# A nanobody against the helical face of a STAS domain

The surface that this nanobody covered was a largely helical patch on a bacterial STAS domain-containing protein. One stretch of the target offered a mixture of charged and hydrophobic side chains, ending in a leucine, a proline, a glutamate and a lysine, and a second helix ran alongside. All the structures and outcomes here were computed, and none was tested in the laboratory.

The target sequence: MIHVKERVLNGGTIAVMVDGVLDEAGVMVLKDVFGQHLPEKRKVLLDLEGVVHVTREGIGFLYEIREAVNITNLPEFVKLETRARKI

The starting nanobody: QVQLQESGGGLVQAGGSLRLSCAASGSIFGKTIRGWYRQAPGKQREFVAISHGTLLLSAGSVKGRFTISRDNAKNTVYLQMNSLEPEDTAVYYCNVSVDGKRYWGQGTQVTVSA

Structure prediction before any mutation:
């Protein structure tokens, strides 16, 4: 189960905050969110502080978006999984 | 100025397929995001798919049934629509975003009958 919240920061950056498990269903939700925001030339920040688990599908998605979205608060367990990739 | 010409819409029975094309002309300078949006009667325009560099995103409502692709040599983006359902009935709009400035096509009607 994933919860996603959006907040507009000063300067127009969209912060997308994710709580729970980033799995295939969560990836689908985030695709909708990013598809709406990226064409508007807003900076998009993906905040993973509240993520407790990331599936293989989730890790693959994070790799795919790494150049389009600024990923922050990447959990240590995810960093260990992606050491051979640049996230 | 960017001009967009959509084609490929029409009437199709549920379960069928359509391929939409969007040819872009004019001066395109800078990085672009290209995509498809749709608007059903009485609804707001909604995101369908975008292409941003190598990143391809699709809305959850189309669940891998729709695939966006592009041919940079022809300055054209495509939407392959498979397993169409009546709720896919809408006007489909091509969009190009150039450094945040958005350009829209005139739209092409897609009607999916039961």
């Amino acid at each position: 189960m994933i919860h996603v919240k959006e907040r507009v920061l000063n300067g127009g950056t969209i912060a997308v905050m994710v709580d729970g498990v980033l799995d295939e269903a969560g990836v689908m939700v985030l695709k909708d969110v990013f598809g709406q925001h990226l064409p508007e030339k807003r900076k998009v920040l993906l905040d993973l502080e509240g993520v407790v688990h990331v599936t293989r599908e989730g890790i693959g998605f994070l790799y795919e978006i790494r150049e389009a979205v600024n990923i922050t608060n990447l959990p240590e367990f995810v960093k260990l999984e992606t050491r051979a990739r640049k996230i | 100025q960017v001009q967009l010409q959509e084609s490929g819409g029409g009437l199709v029975q549920a379960g069928g397929s359509l391929r939409l094309s969007c040819a872009a002309s004019g001066s395109i300078f800078g990085k672009t995001i290209r995509g498809w949006y749709r608007q059903a009667p009485g609804k707001q325009r909604e995101f369908v798919a975008i292409s941003h560099g190598t990143l391809l995103l699709s809305a959850g409502s189309v669940k891998g049934r729709f695939t966006i692709s592009r041919d940079n040599a022809k300055n054209t983006v495509y939407l392959q629509m498979n397993s169409l359902e009546p709720e896919d009935t809408a006007v489909y709009y091509c969009n190009v975003s150039v450094d945040g400035k958005r350009y829209w096509g005139q739209g092409t009607q897609v009607t999916v009958s039961a």

Residues are numbered sequentially along each chain, not by an antibody scheme. At the outset, the binder's I33 in CDR1 and I50 in CDR2 rested on target L38 and P39. Also in CDR2, L55 lay against target E64 and I65, and L57 against target K31 and F34. From CDR3, S97, R102 and D99 reached target P39, E40 and K41, while framework residues covered target M28, D32 and G35.

Each step made one or two mutations in the running best binder and was judged against it.

## CDR3 and its neighbours around target P39

The first step changed H to L at position 52 and S to L at position 97, and the result was a large predicted loss. H52 had only grazed target L38 and A68, but S97 had sat against target P39 and hydrogen-bonded to its backbone. The variant could not be placed reliably on the target. A leucine side chain cannot make that bond, although either mutation might have been responsible.

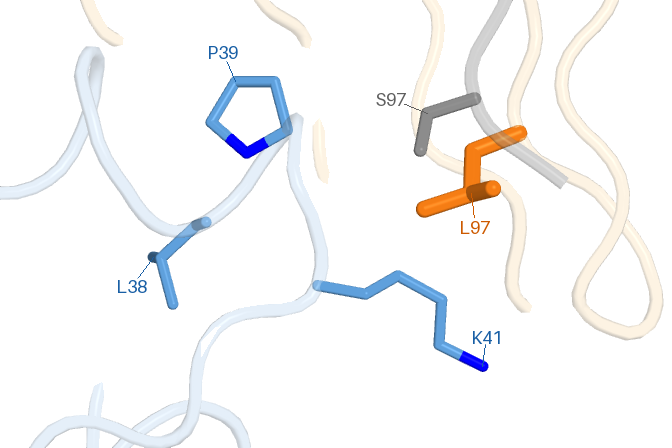
S to L at position 97 beside target L38, P39 and K41, with the old side chain gray, the new one orange and the target's residues blue. Throughout, dashed lines are the polar contacts of just the one model drawn; the text goes by what most predictions agree on, which may be fewer bonds.

Step two, S to G at position 97 alone, also brought a large predicted loss. No dependable binding arrangement emerged. Glycine removes the hydroxyl and loosens the backbone, so the serine's hold on target P39, or its support of the loop, probably mattered.

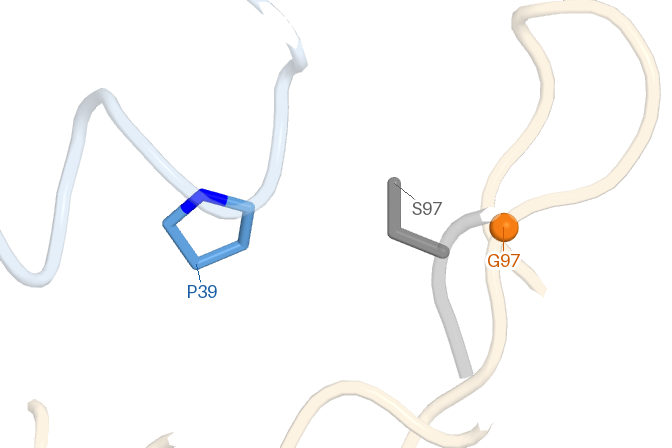
S to G at position 97, with target P39.

In step three, D to E at position 99 and G to T at position 100 gave a predicted loss. D99 had formed a salt bridge with target K41, which the longer E99 hardly reached. G100 had brushed target P39, E40 and K41, whereas T100 made no consistent contact. Keeping the charge had not kept the bridge, though the cost could not be divided between the two mutations.

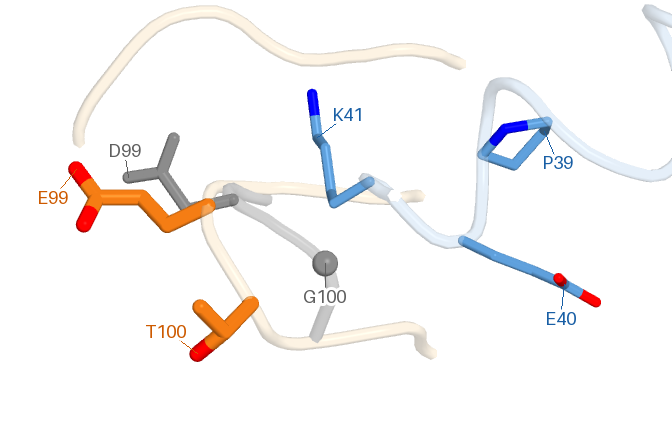
D to E at position 99 and G to T at position 100, with target P39, E40 and K41.

Step four paired I to F at position 33 with R to F at position 102, and the predicted loss was large. I33 had lain against target L38 and P39, and R102 had touched P39 while forming a salt bridge with target E40. With the two rings, the binder's placement became uncertain. They may have been too bulky or rigid for this spot.

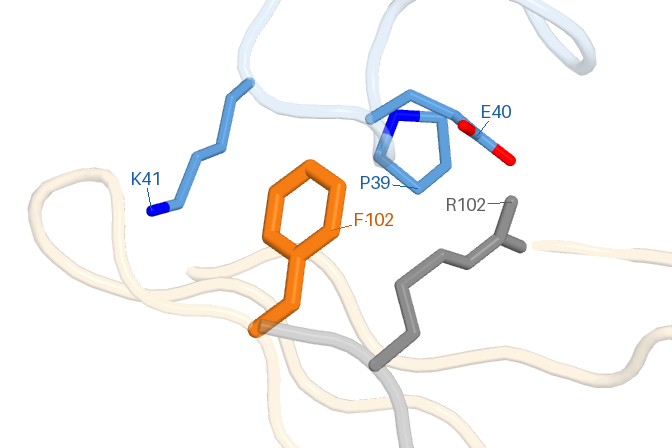
R to F at position 102, with target P39, E40 and K41.

Step five combined D to E at position 99 with R to Q at position 102 and produced a predicted gain. Q102 still lay against target P39 and E40, but the salt bridges to target E40 and K41 both disappeared. Elsewhere, binder H52 settled onto target A68, and binder L57 left target F34. These contacts did not readily explain the gain, but they suggested that neither bridge was essential. Both mutations were carried forward.

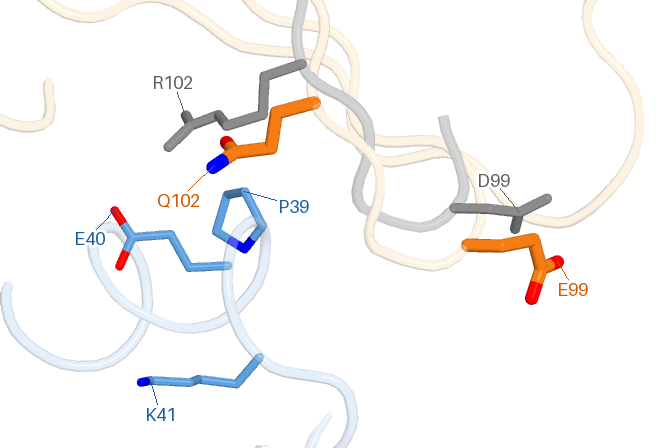
R to Q at position 102 and D to E at position 99, with target P39, E40 and K41.

Step six changed only S to I at position 97, at a large predicted loss. The serine's hydrogen bond to target P39 was no longer possible, and no credible complex formed in the model. With both a smaller and a larger replacement faring badly, the small polar side chain itself seemed to be what counted.

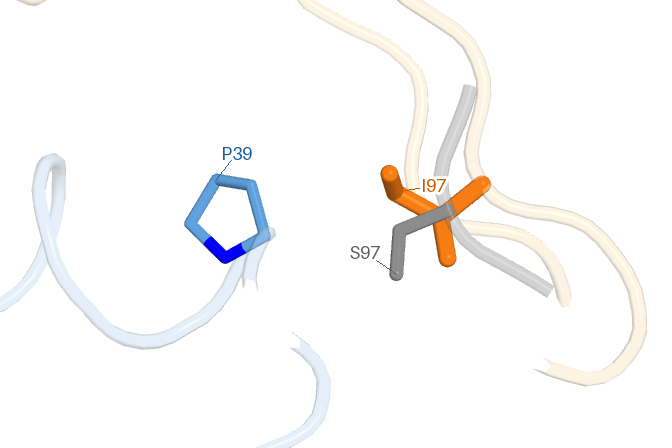
S to I at position 97, with target P39.

In step seven, I to Y at position 33 and Q back to R at position 102 left the prediction essentially unchanged. Y33 covered target L38 and P39 as isoleucine had, and R102 recovered its salt bridge with target E40. Binder I50 and K63 picked up target P39 and M28 respectively, while binder H52 left target A68. Position 33 could evidently hold a ring in this setting, but neither mutation was kept.

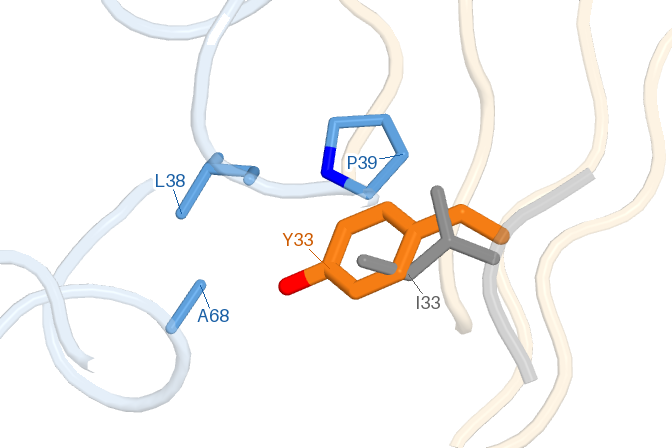
I to Y at position 33, with target L38, P39 and A68.

Step eight, G to W at position 100 with Q to W at position 102, ended in a large predicted loss. G100 had skimmed target P39, and Q102 had rested on P39 and E40. The variant had no well-defined position on the target, perhaps because two indole rings crowded the loop.

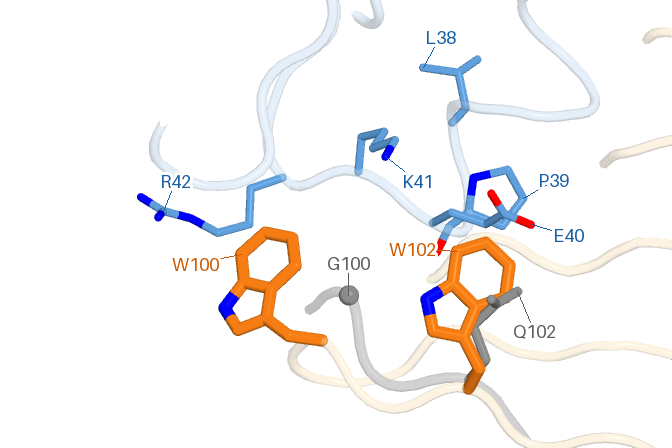
G to W at position 100 and Q to W at position 102, overlaid on the earlier design's pose, with target L38, P39, E40, K41 and R42.

Step nine changed V to A at position 98 and made no appreciable difference to the prediction. Neither side chain had lasting contact with the target, which probably explained the tolerance. The running best retained its valine.

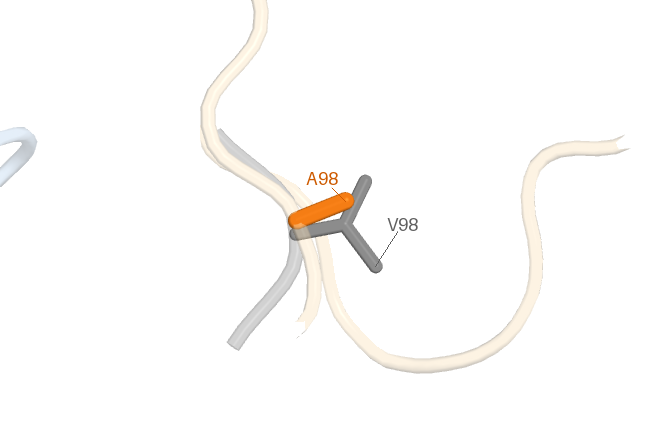
V to A at position 98, with no target residue near enough to draw.

## CDR2 and the two helices

Step ten made two mutations, L to N at position 55 and N to I at position 95, for a large predicted loss. L55 had leaned on target E64 and I65, while N95 had scarcely met target P39. The variant could not be positioned with confidence. A polar amide would be a poor cover for the target's I65, though the mutation at 95 may also have contributed.

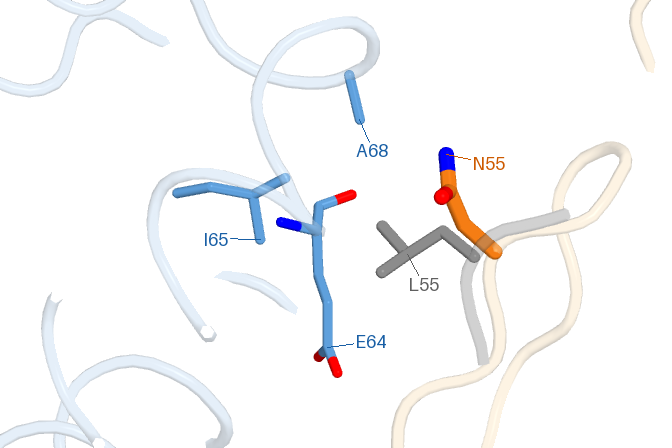
L to N at position 55, overlaid on the earlier design's pose, with target E64, I65 and A68.

In step eleven, L to V at position 55 and G to S at position 100 likewise gave a large predicted loss. There was no trustworthy complex to inspect. Valine is hydrophobic but may have been too short to reach target E64 and I65. Alternatively, serine may have disturbed a turn near target P39 that depended on glycine.

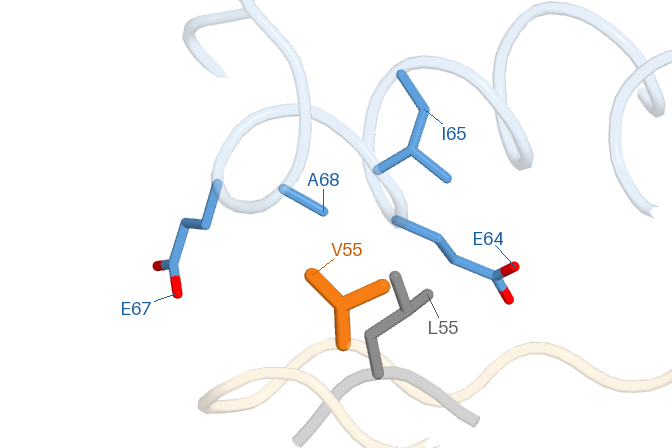
L to V at position 55, with target E64, I65, E67 and A68.

Step twelve tried L to I at position 57 with S to D at position 97, and again the predicted loss was large. L57 had contacted target K31, S97 had held target P39, and the new binding geometry was unresolved. A charged aspartate cannot donate a hydrogen bond to proline's carbonyl, which fitted the earlier results at 97. The isoleucine's own effect remained unknown.

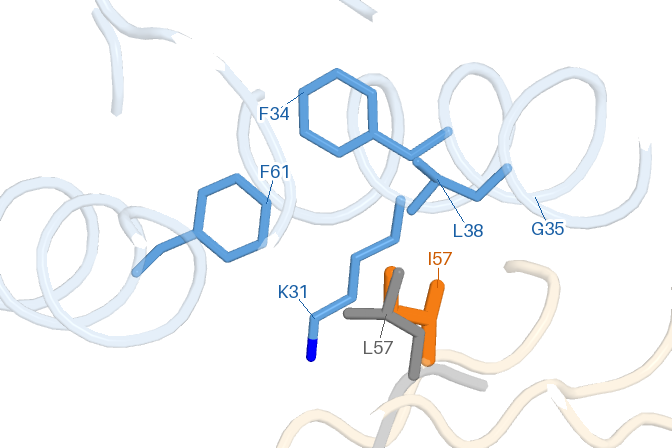
L to I at position 57, with target K31, F34, G35, L38 and F61.

Step thirteen was a single mutation, I to L at position 50, and it yielded a predicted gain. In the running best, I50 had rested on target L38 alone, whereas L50 reached both L38 and G35. Binder K63 regained target M28, and binder F47 lost target D32. A glycine leaves a shallow hollow on a helix, and leucine, branching farther from the backbone than isoleucine, plausibly filled it better. L50 joined the running best.

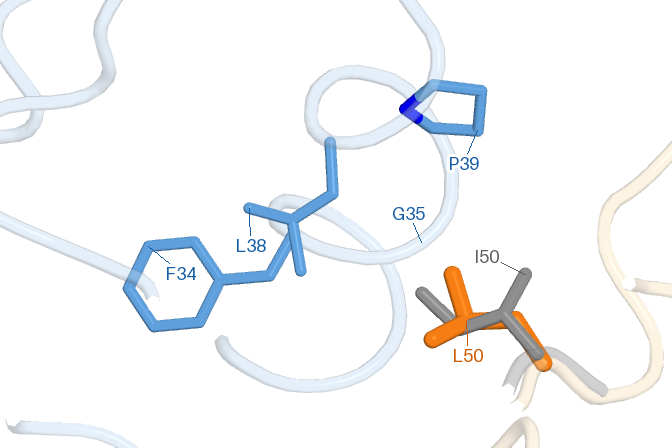
I to L at position 50, with target F34, G35, L38 and P39.

## The hydrophobic centre and its charged rim

In step fourteen, I to D at position 33 and A to R at position 59 led to a large predicted loss. R59 formed a salt bridge with target D32, which alanine had hardly touched, and binder E99 formed one with target K41. However, D33 kept target P39 but lost L38, and among other shifts binder L50 came away from target G35. The new bridges apparently could not offset poorer packing and a charge beside a hydrophobic patch.

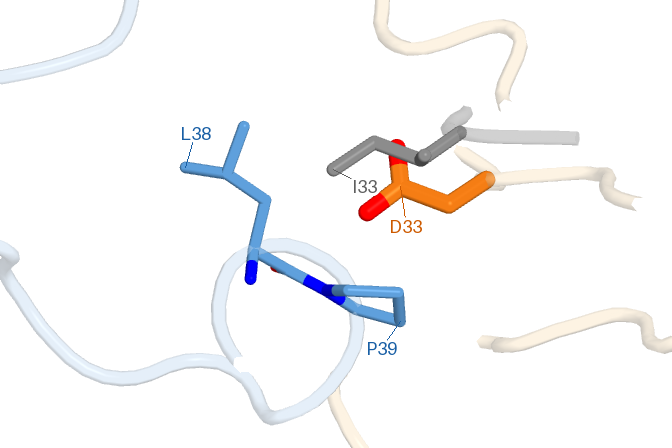
I to D at position 33, with target L38 and P39.

Step fifteen changed L to R at position 50 and L to E at position 57, and a large predicted loss followed. The leucines had covered target G35, L38 and K31, and their replacements left the binder without a convincing placement. Glutamate might in principle have paired with that lysine, but burying two charged groups probably cost too much.

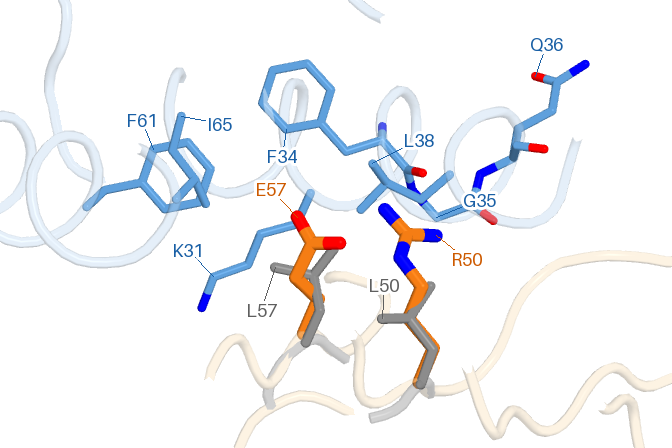
L to R at position 50 and L to E at position 57, overlaid on the earlier design's pose, with target residues including K31, F34, G35 and L38.

Step sixteen, S to W at position 58 with G to N at position 100, was another large predicted loss. S58 had just brushed target K31, and for all its size W58 only skimmed target M28, K31 and D32. N100 kept a faint contact with target K41 alone, and binder L50 lost target L38. That weakening at the centre may have been the main cost.

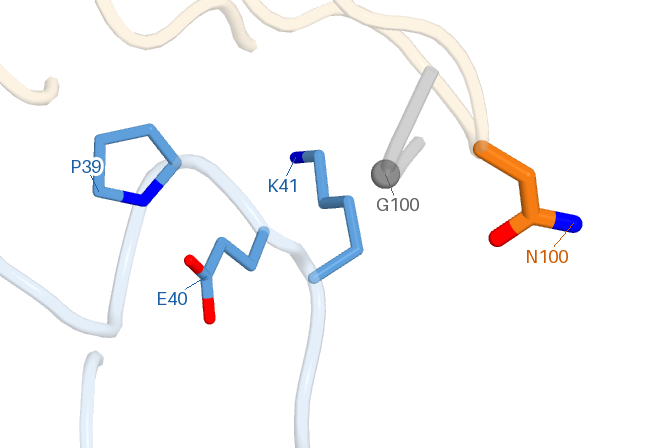
G to N at position 100, with target P39, E40 and K41.

Step seventeen put together I to W at position 33 and Q to F at position 102, with a large predicted loss. Both old side chains had touched target P39, and I33 had also covered target L38. No reliable arrangement was found. As in step four, rings at both positions may have overcrowded the proline.

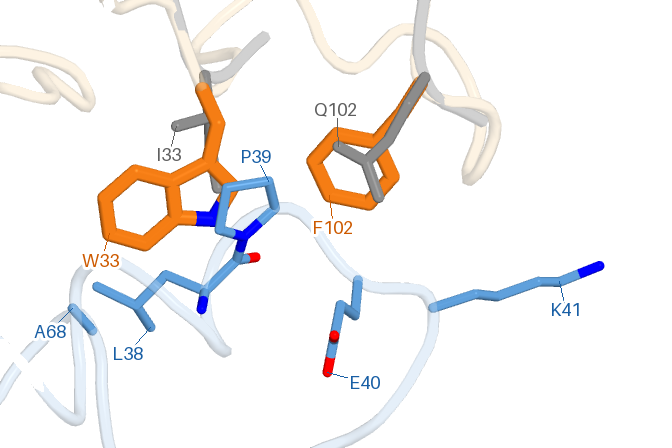
Q to F at position 102 and I to W at position 33, overlaid on the earlier design's pose, with target L38, P39, E40, K41 and A68.

For step eighteen, S to G at position 97 and Q to R at position 102, the predicted loss was once more large. Both original residues had contacted target P39, and the variant's placement was doubtful. Arginine had been tolerated at 102 before, while glycine at 97 had been damaging alone, so the missing serine was the likelier cause.

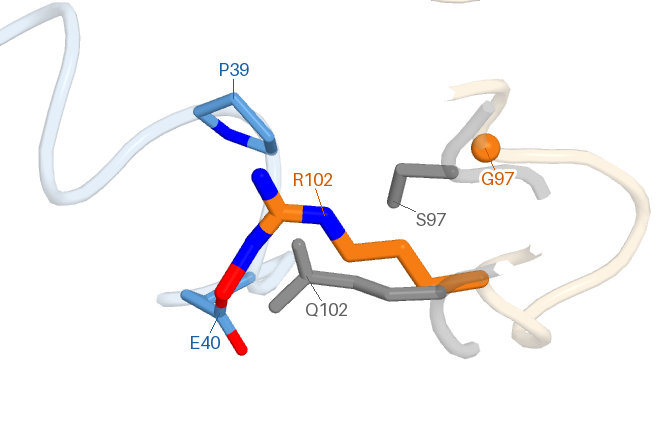
Q to R at position 102 and S to G at position 97, with target P39 and E40.

Step nineteen changed S to D at position 58 and V to A at position 98, and brought a predicted gain. D58 turned a glancing contact with target K31 into a salt bridge, while A98, like valine, made no steady contact. Binder I33 lost target P39, and binder K63 lost target M28 and a salt bridge to target E24. Since A98 alone had been neutral in an earlier design, the aspartate probably supplied the gain. Both mutations were kept.

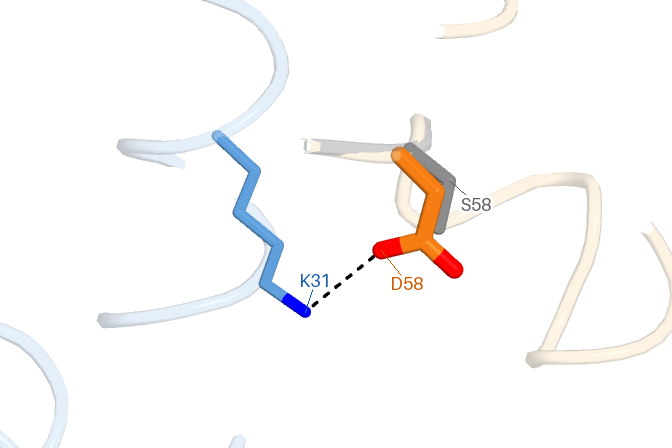
S to D at position 58, with target K31.

## The whole interface

That design was the overall best, a large predicted gain over the start. It carried I to L at position 50, S to D at position 58, V to A at position 98, D to E at position 99 and R to Q at position 102. Its interface was modelled with moderate confidence.

The final nanobody: QVQLQESGGGLVQAGGSLRLSCAASGSIFGKTIRGWYRQAPGKQREFVALSHGTLLLDAGSVKGRFTISRDNAKNTVYLQMNSLEPEDTAVYYCNVSAEGKQYWGQGTQVTVSA

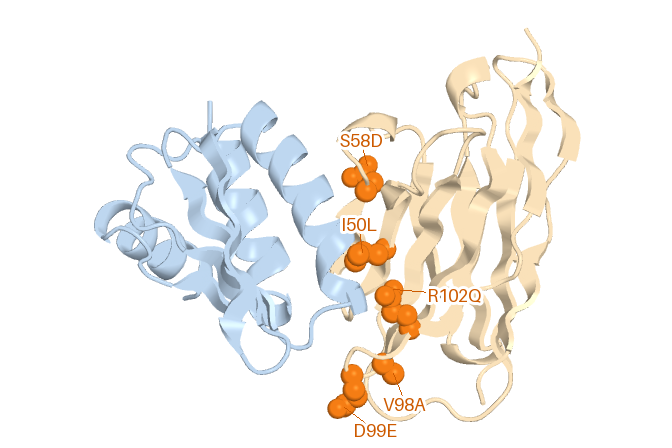
The final complex, with the target pale blue, the binder pale orange and the side chains that differ from the start as orange spheres.

So what did this target want from a binder? Most clearly, the predictions favored serine at position 97, hydrogen-bonded to the backbone of target P39. Every variant that replaced it suffered a large predicted loss. At the centre they favored leucine at 50 over target G35 and L38, and isoleucine at 33 beside it, with tyrosine tolerated in one pairing. Leucines at 55 and 57 covered target E64 and I65 and target K31, F34 and F61 respectively, although neither was mutated alone. The framework contributed too, with F47 against target G35, Y37 hydrogen-bonded to that glycine's backbone, and the backbone of G60 bonded to target D32.

At the rim, the predictions favored aspartate at 58 facing target K31, and accepted glutamine or arginine at 102 beside target P39 and E40. They disfavored variants with charges at 33, 50 or 57, aromatic rings at 102, or replacements for glycine at 100, though all of that evidence came from paired mutations. Overall, they favored a close-fitting hydrophobic centre and the serine's hydrogen bond, with added salt bridges appearing useful only while both were preserved.